# Shaping a minibinder against a luciferase domain-containing protein

The target was a luciferase domain-containing protein from Streptosporangiaceae.

Target sequence: MLSRWRPVRDDSNMAVRAHTSDRSTEGVANVAAQLVRWPDLALKRTRRGLGFRSGGREIVRMPGDHTAELLLTTAVIDRWARVLTDCRRVTPGRDAGWVTMTIEGKADADLFLSLVSVAIKVNQASR

Starting binder sequence: MDIKEFKKEYEELKKKLEKKAEKASSPRDKLIYERLYGALEIPYFLLKEYANSKDPEYRSLIKLIEALFDFIKENL

The predicted pose of the binder on its target:
């Protein structure tokens, strides 16, 4: 079976996209719209915004329009510490194992989706 | 790593991930390999888009993309 799951960078859905400035309106909302279609994530609304769960554990939070949080785990954060320090768009979160990313355009959103794929892998129960 | 070496590595990893997804014995494992396949495409596309950028912020992003590639290699 060679059926591919949807490529993350595929933007063939341009017809549903309103003409907008991409500084603020394509960030978190665009990421959330894509994550909703991922069958291994479950959307949950919280008092602090949208959340996404993998295997019953919340791994994505969206507390603001341009802010997303991701559970990368302490192991990945420690391994990537120097790289994350140099990349100003990905910063330590409030909670251990979490990072915060500012999403201001398509490149940020696409990168965040790649990081969610990492987070799903590292938060697998059998790992 | 320059863009030509990245392209070669990308194509090799892409093939390995496709094989892993095809051989996966569980739907969960299959989905994870397909997700890692998607995670590989975005960094490669970003490198192609910004390879000639003079913006220091994109230089830092390239280092994160390299870390993503290394992560994917380790999970094969």
């Amino acid at each position: 079976m060679l059926s591919r799951w949807r490529p993350v960078r595929d933007d063939s859905n341009m017809a549903v996209r309103a003409h907008t400035s991409d500084r603020s309106t394509e960030g978190v909302a665009n990421v959330a719209a894509q994550l909703v279609r991922w069958p291994d994530l479950a959307l949950k609304r919280t008092r602090r915004g949208l959340g996404f769960r993998s295997g019953g554990r919340e791994i994505v939070r969206m507390p603001g329009d341009h802010t997303a949080e991701l559970l990368l785990t302490t192991a990945v954060i420690d391994r990537w510490a120097r790289v994350l320090t140099d990349c100003r768009r990905v910063t330590p979160g409030r909670d251990a194992g979490w990072v915060t990313m500012t999403i201001e355009g398509k490149a940020d959103a696409d990168l965040f989706l790649s990081l969610v794929s990492v987070a799903i892998k590292v938060n697998q129960a059998s790992r | 790593m320059d863009i030509k070496e990245f392209k070669k590595e990308y194509e090799e990893l892409k093939k390995k991930l496709e094989k892993k997804a095809e051989k996966a014995s569980s739907p969960r494992d299959k989905l994870i390999y397909e997700r890692l396949y998607g995670a590989l495409e975005i960094p490669y596309f970003l490198l192609k888009e910004y390879a000639n950028s003079k913006d220091p912020e994109y230089r830092s992003l390239i280092k994160l993309i390299e870390a993503l590639f290394d992560f994917i290699k380790e999970n094969l």

All structures, and all verdicts on whether binding rose, fell or held, were computed rather than measured.

## The second helix and its neighbours

Round 1 changed the binder's isoleucine 32 to leucine. With this mutation in place, the target was predicted to be engaged about as well as by the starting design, which was retained. In the binder's second helix, Ile32 had rested against the target's Lys121 and Gln124. Leucine, equally large and hydrophobic, kept those partners and added Ile120, without evident benefit.

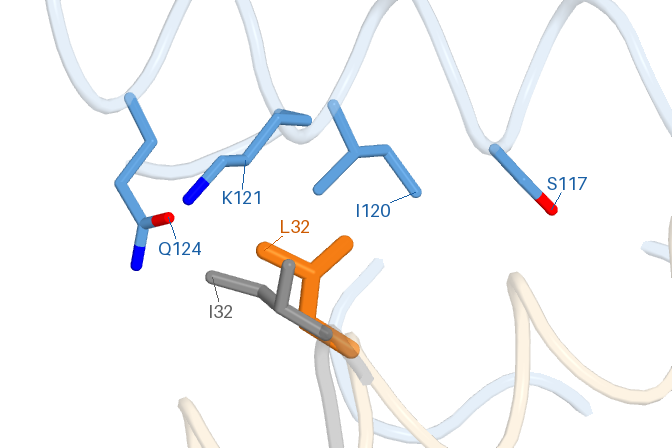
Isoleucine 32 to leucine beside target Ile120, Lys121 and Gln124, with the old side chain gray, the new one orange and target residues blue. Dashes in these pictures mark polar contacts in a single prediction; some don't hold up in repeat predictions, and the text doesn't count them.

Round 2 combined glutamate 18 to methionine, arginine 35 to tyrosine, alanine 67 to methionine and phenylalanine 71 to tyrosine. The set pushed predicted binding downward and was dropped. No reliable bound arrangement emerged, so only the old contacts offered clues. Arg35 had lain against the target's Trp5, Trp38 and Ser117 and formed a salt bridge with Asp40, which tyrosine cannot do. Third-helix Ala67 and Phe71 had both touched target Trp80, where extra bulk might have caused crowding.

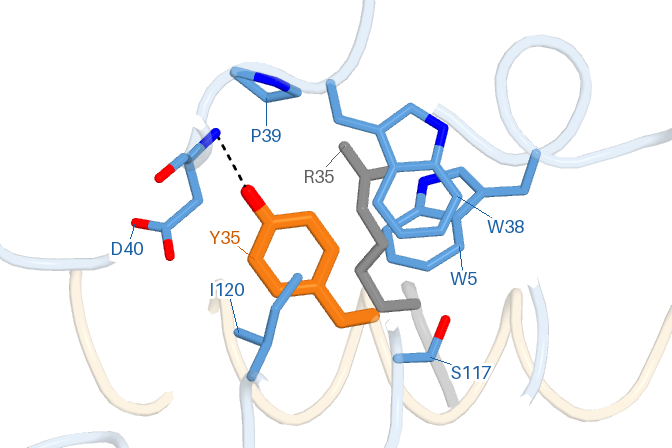
Arginine 35 to tyrosine, with target Trp5, Trp38, Asp40 and Ser117.

Round 3 tried glutamate 18 to aspartate, arginine 35 to lysine, glutamate 57 to aspartate and phenylalanine 71 to tyrosine. Carrying these, the binder was predicted to be impaired relative to the best design so far, and they were discarded. Again the placement was uncertain. Charges were preserved, but shorter side chains might have strained salt bridges to the target's Asp40 and Arg89. Tyr71, shared with round 2, may have pushed a hydroxyl into the greasy target patch around Trp80, Val118 and Val122, though it was never tested alone.

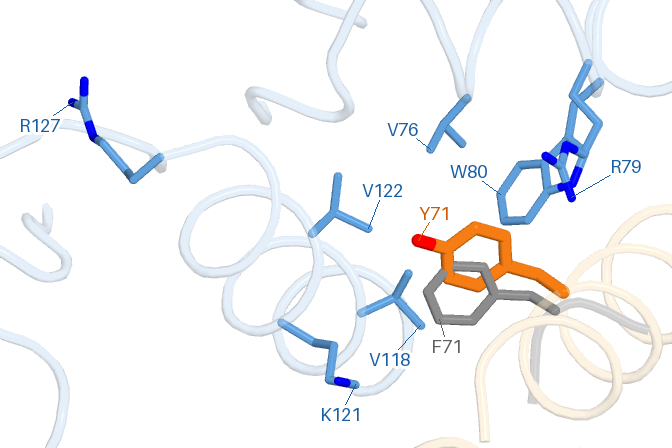
Phenylalanine 71 to tyrosine among target Trp80, Val118, Lys121 and Val122.

Round 4 changed arginine 28 to threonine and lysine 30 to valine. With both in place, modelled engagement matched the best design so far, and neither was kept. These second-helix positions were peripheral: Arg28 had only grazed target Gln124, while Lys30 and both replacements had no steady partner.

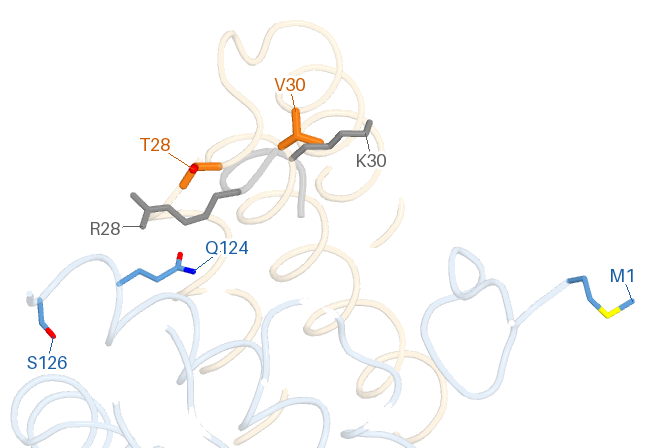
Arginine 28 to threonine and lysine 30 to valine, with target Met1, Gln124 and Ser126.

Round 5 brought lysine 30 to methionine, isoleucine 32 to asparagine, glutamate 34 to asparagine and tyrosine 37 to aspartate. Basically, predicted binding went nowhere, and the starting design stayed. Asn32 traded packing for a hydrogen bond to target Gln124. Positions 34 and 37 let go of the target's Trp5 and Arg4 respectively, while binder Arg35 gained contact with Ile120. The lost contacts were apparently dispensable or offset.

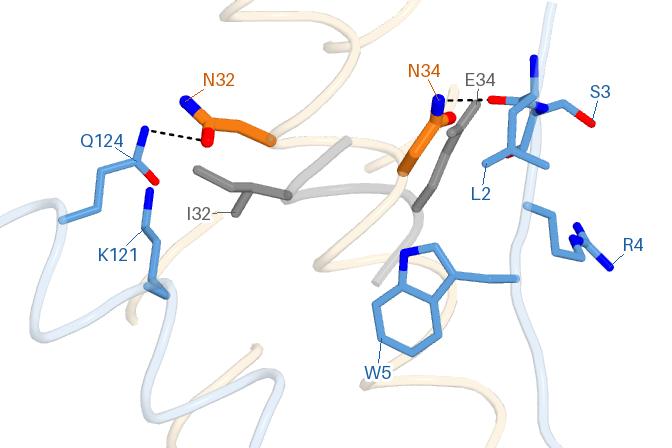
Isoleucine 32 to asparagine and glutamate 34 to asparagine, with target Arg4, Trp5, Lys121 and Gln124.

## Along the target's last helix

Round 6 introduced isoleucine 32 to leucine, alanine 39 to glycine, leucine 61 to lysine and leucine 68 to isoleucine. Carrying these, the binder was improved in predicted binding and became the best design so far. Where Ala39 had pressed on target Ser114, glycine made a backbone hydrogen bond, perhaps by allowing a closer approach. In the third helix, Lys61 kept contact with the target's Leu111 and added a salt bridge to Asp108, despite nearing positively charged Arg89. Ile68 settled against target Leu115 and Val118, where leucine had made only glancing contacts. Leu32 alone had been neutral, so the other three were likelier contributors.

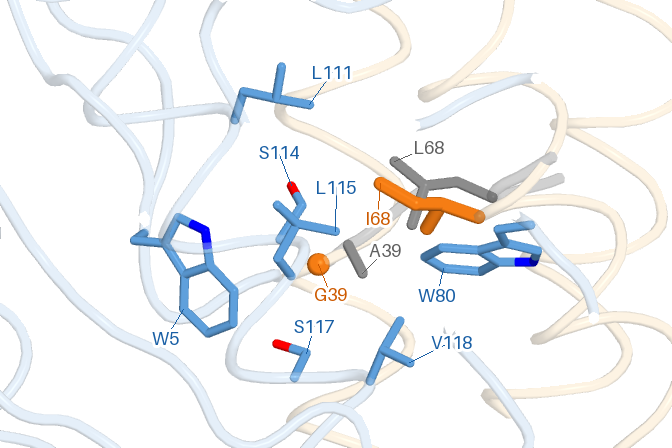
Leucine 68 to isoleucine and alanine 39 to glycine, with target Ser114, Leu115 and Val118.

Round 7 tested leucine 32 to histidine, arginine 35 to tyrosine, glutamate 57 to asparagine and isoleucine 65 to valine. The target was predicted to be engaged as well as by the best design so far, which stood. Tyr35 lay against the target's Trp5, Ser117 and Ile120 without the Asp40 salt bridge, and Asn57, in a loop, gave up the bridge to Arg89. His32 and Val65 touched the target only lightly. Neither bridge seemed essential here, which cautioned against blaming Tyr35 alone for round 2.

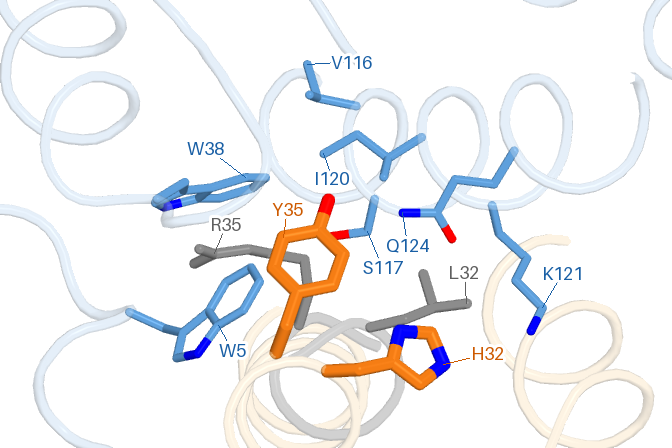
Arginine 35 to tyrosine and leucine 32 to histidine, with target Trp5, Ser117, Ile120 and Gln124.

Round 8 changed arginine 28 to glutamate. This left predicted binding essentially level and was not adopted. Contact with target Gln124 disappeared, while binder Tyr50 picked up Ala107. Tolerance of a charge reversal again suggested that position 28 mattered little.

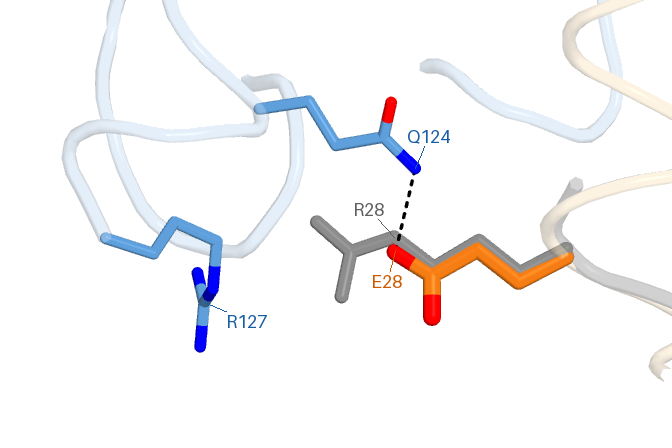
Arginine 28 to glutamate near target Gln124 and Arg127.

Round 9 changed glutamate 9 to valine. Carrying it, the binder was predicted to bind better than the best design so far, and replaced it. Neither residue at this first-helix position steadily touched the target. Elsewhere, binder Leu46 gained target Leu111, while Lys61 lost it and Ile68 lost Val118. These contacts did not explain the gain.

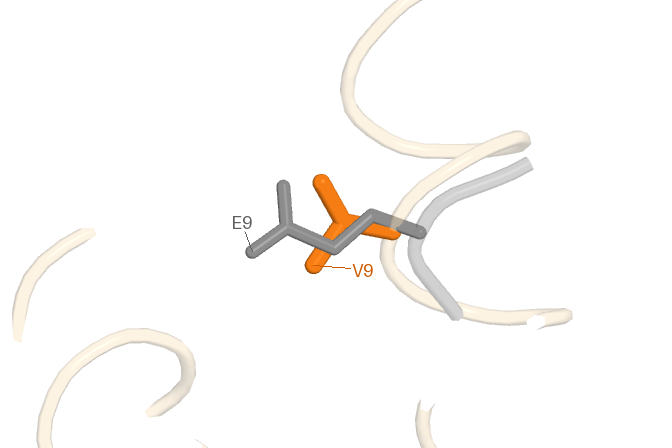
Glutamate 9 to valine, with no target residue close enough to draw.

Round 10 paired leucine 17 to phenylalanine with glutamate 74 to alanine. With these in place, modelled engagement was worse than for the best design so far, and both were rejected. Near the binder's C-terminus, Glu74 had formed a salt bridge with target Arg79, which alanine could not supply. That loss was a plausible cause, but first-helix position 17 also lost its faint touch on target Leu2, and binder Arg35 its backbone hydrogen bond to Ser117.

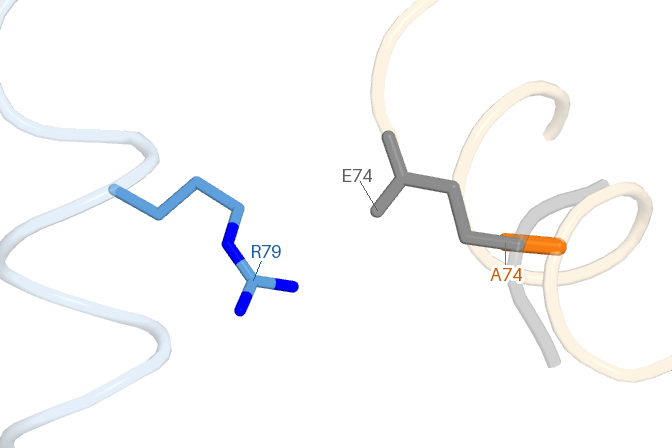
Glutamate 74 to alanine opposite target Arg79.

Round 11 changed glycine 39 to glutamine. This pushed predicted binding downward, so glycine stayed. Gly39 had by then only skimmed the target, whereas glutamine pressed on its Ser114 and Ser117 and hydrogen-bonded to the latter. However, binder Arg35 lost its backbone hydrogen bond to Ser117, and Pro43 lost Ser114. The longer side chain probably propped the helices apart, so its own contacts came at its neighbours' expense.

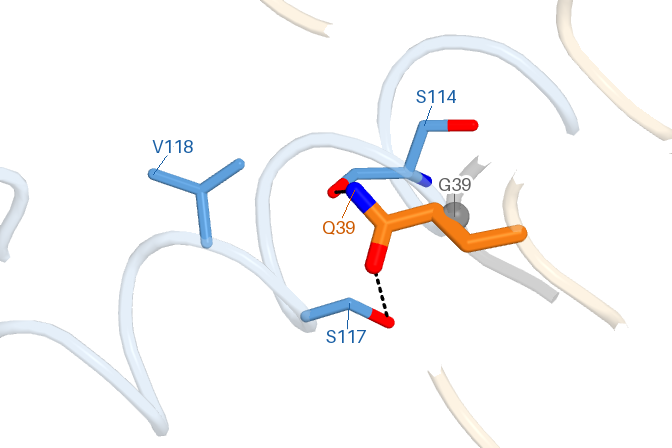
Glycine 39 to glutamine beside target Ser114, Ser117 and Val118.

Round 12 combined leucine 32 to isoleucine, leucine 36 to tyrosine and leucine 64 to glutamine. Carrying these, the binder was severely impaired in predicted binding relative to the best design so far, and was abandoned. No dependable complex was modelled. Leu64 had sat among the target's Trp80, Val83, Leu111 and Leu115, where a polar amide would probably lose water without finding hydrogen-bond partners. Tyr36 might also have crowded target Lys121, which Leu36 had touched. Ile32, tolerated earlier, was the weakest suspect.

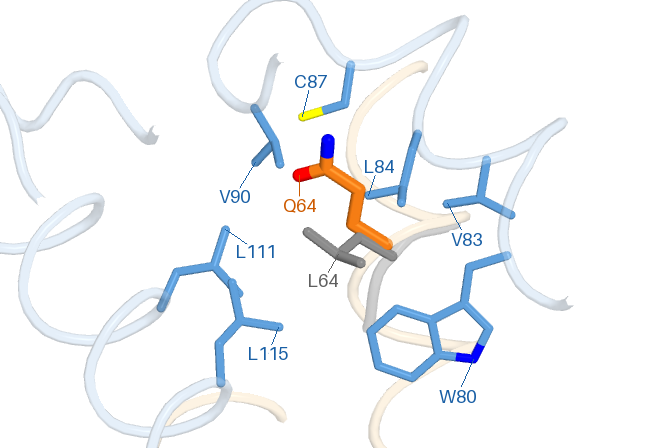
Leucine 64 to glutamine, laid onto the earlier design's pose among target Trp80, Val83, Leu111 and Leu115.

Round 13 changed proline 43 to glycine. With it in place, the target was predicted to be engaged better, giving a new best design so far. Proline had leaned on target Ser114. Glycine hardly reached it, but binder Ile42 now did, and Ile68 regained target Val118. Removing a rigid ring that disrupts helical hydrogen bonding may have let the second helix seat more comfortably.

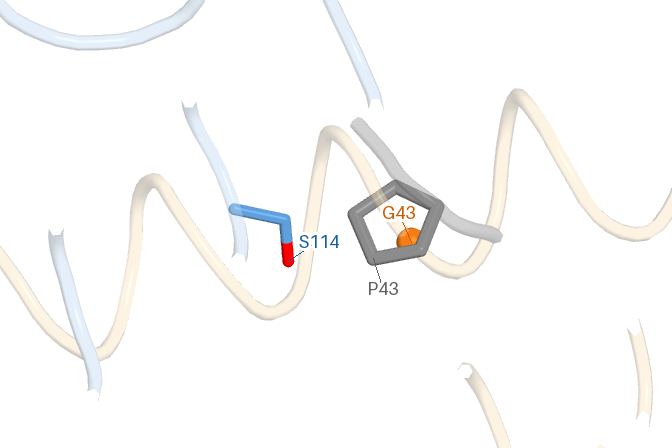
Proline 43 to glycine beside target Ser114.

## The target's N-terminus and the binder's third helix

Round 14 changed glutamate 34 to aspartate. Basically, predicted binding did not move, and glutamate was retained. The shorter side chain no longer reached the target's Leu2 and Trp5, and binder Ala21 and Tyr37 also left Leu2. As in round 5, contacts along this edge appeared expendable.

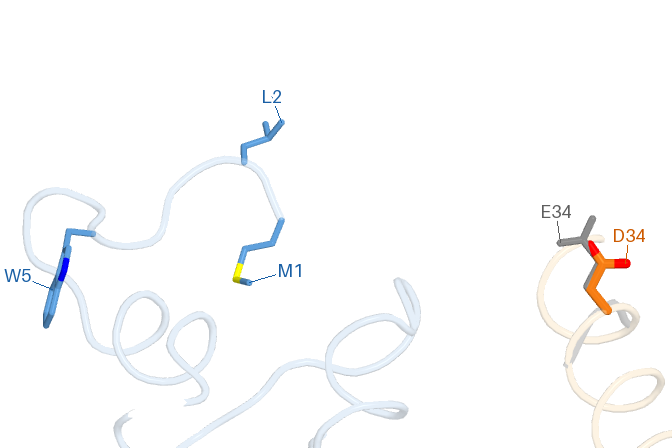
Glutamate 34 to aspartate near target Met1, Leu2 and Trp5.

Round 15 joined arginine 28 to lysine with leucine 64 to isoleucine. Carrying both, the binder improved in predicted binding and became the best design so far. Arg28 had sat near the target's like-charged Arg127, whereas Lys28 merely brushed Ala125. Ile64 kept target Val83 and Leu111 but exchanged Trp80 and Leu115 for Leu84 and Cys87, and binder Glu57 formed a salt bridge with Arg89. Given the earlier tolerance at position 28, a better hydrophobic fit at 64 seemed likelier, though it was not isolated.

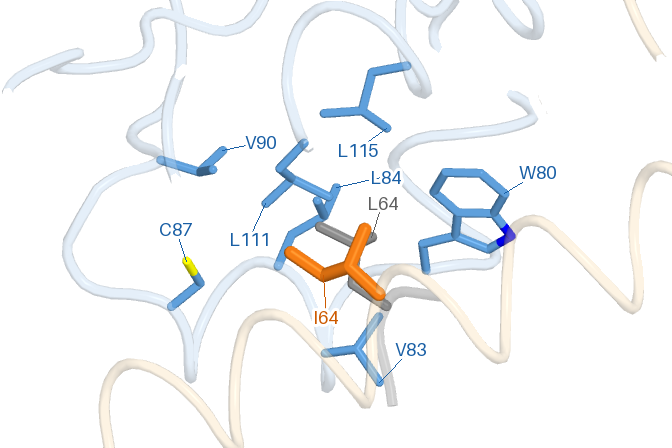
Leucine 64 to isoleucine among target Val83, Leu84, Cys87 and Leu111.

Round 16 changed tyrosine 33 to phenylalanine. Modelled engagement equalled that of the best design so far, so tyrosine remained. Neither ring at this second-helix position held a target contact, so the hydroxyl had no evident interface role.

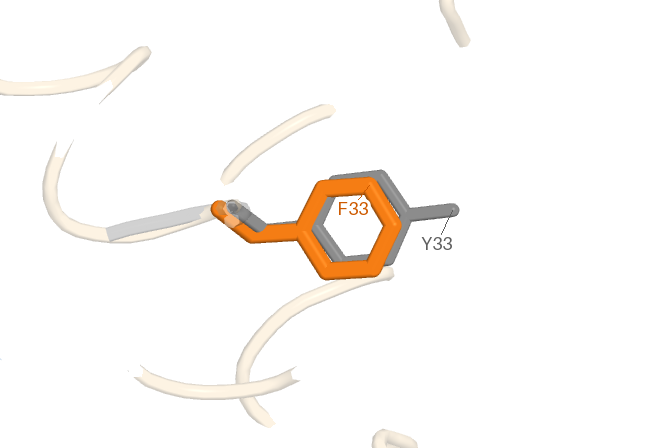
Tyrosine 33 to phenylalanine, with no target residue close enough to draw.

Round 17 made three mutations: glutamate 49 to aspartate, tyrosine 50 to leucine and serine 60 to alanine. Together they pushed predicted binding upward and were kept. Ala60 preserved serine's contact with target Cys87, and its helix-favoring methyl group may have suited that nonpolar neighbour. Binder Glu57 swapped its Arg89 salt bridge for packing and a backbone hydrogen bond with target Arg88. Yet Leu50 loosened contact with target Ala107, and binder Asp49 and Asp55 approached the like-charged Asp110 and Asp108, so the contacts explained the gain poorly.

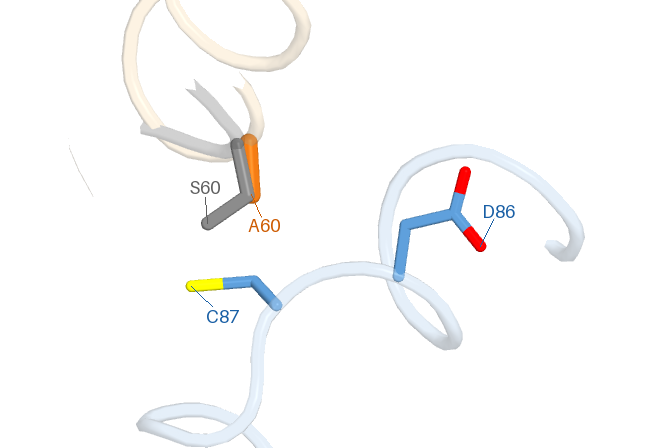
Serine 60 to alanine beside target Asp86 and Cys87.

## What the target wants from a binder

The round 17 design was the best overall, with a confidently modelled interface and far better predicted binding than the start.

Final binder sequence: MDIKEFKKVYEELKKKLEKKAEKASSPKDKLLYERLYGGLEIGYFLLKDLANSKDPEYRAKIKIIEAIFDFIKENL

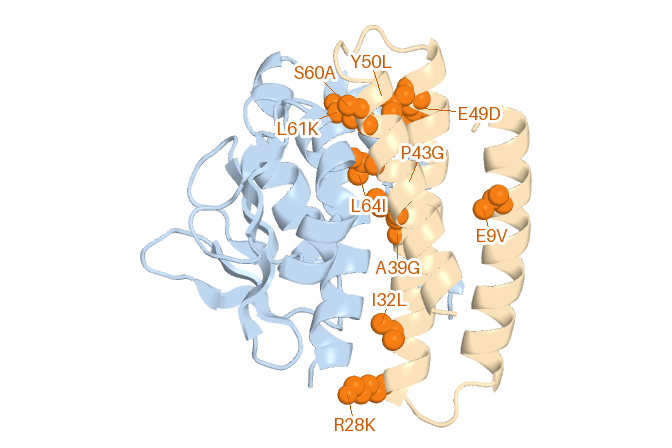
The whole final complex, with the target pale blue, the binder pale orange and side chains that differ from the start as orange spheres.

The predictions favored a hydrophobic third-helix face, with binder Ile64, Ala67, Ile68 and Phe71 covering the target's Trp80, Val83, Leu111, Leu115 and Val118, and Ala60 against Cys87. On the second helix, they favored glycine at 39 and 43, opposite target Ser114, with Ile42 and Leu46 packing alongside.

Around this core, the favored design paired binder Lys61 with target Asp108, Glu74 with Arg79, and Arg35 with Asp40, although a variant with Tyr35 held level. Binder positions 28, 30, 32, 33, 34 and 37 tolerated substitution.

The predictions argued most directly against glutamine at binder position 39 and proline at 43. Polar groups at 64 or 71 and loss of the acid at 74 also looked best avoided, though that evidence came only from combined mutations.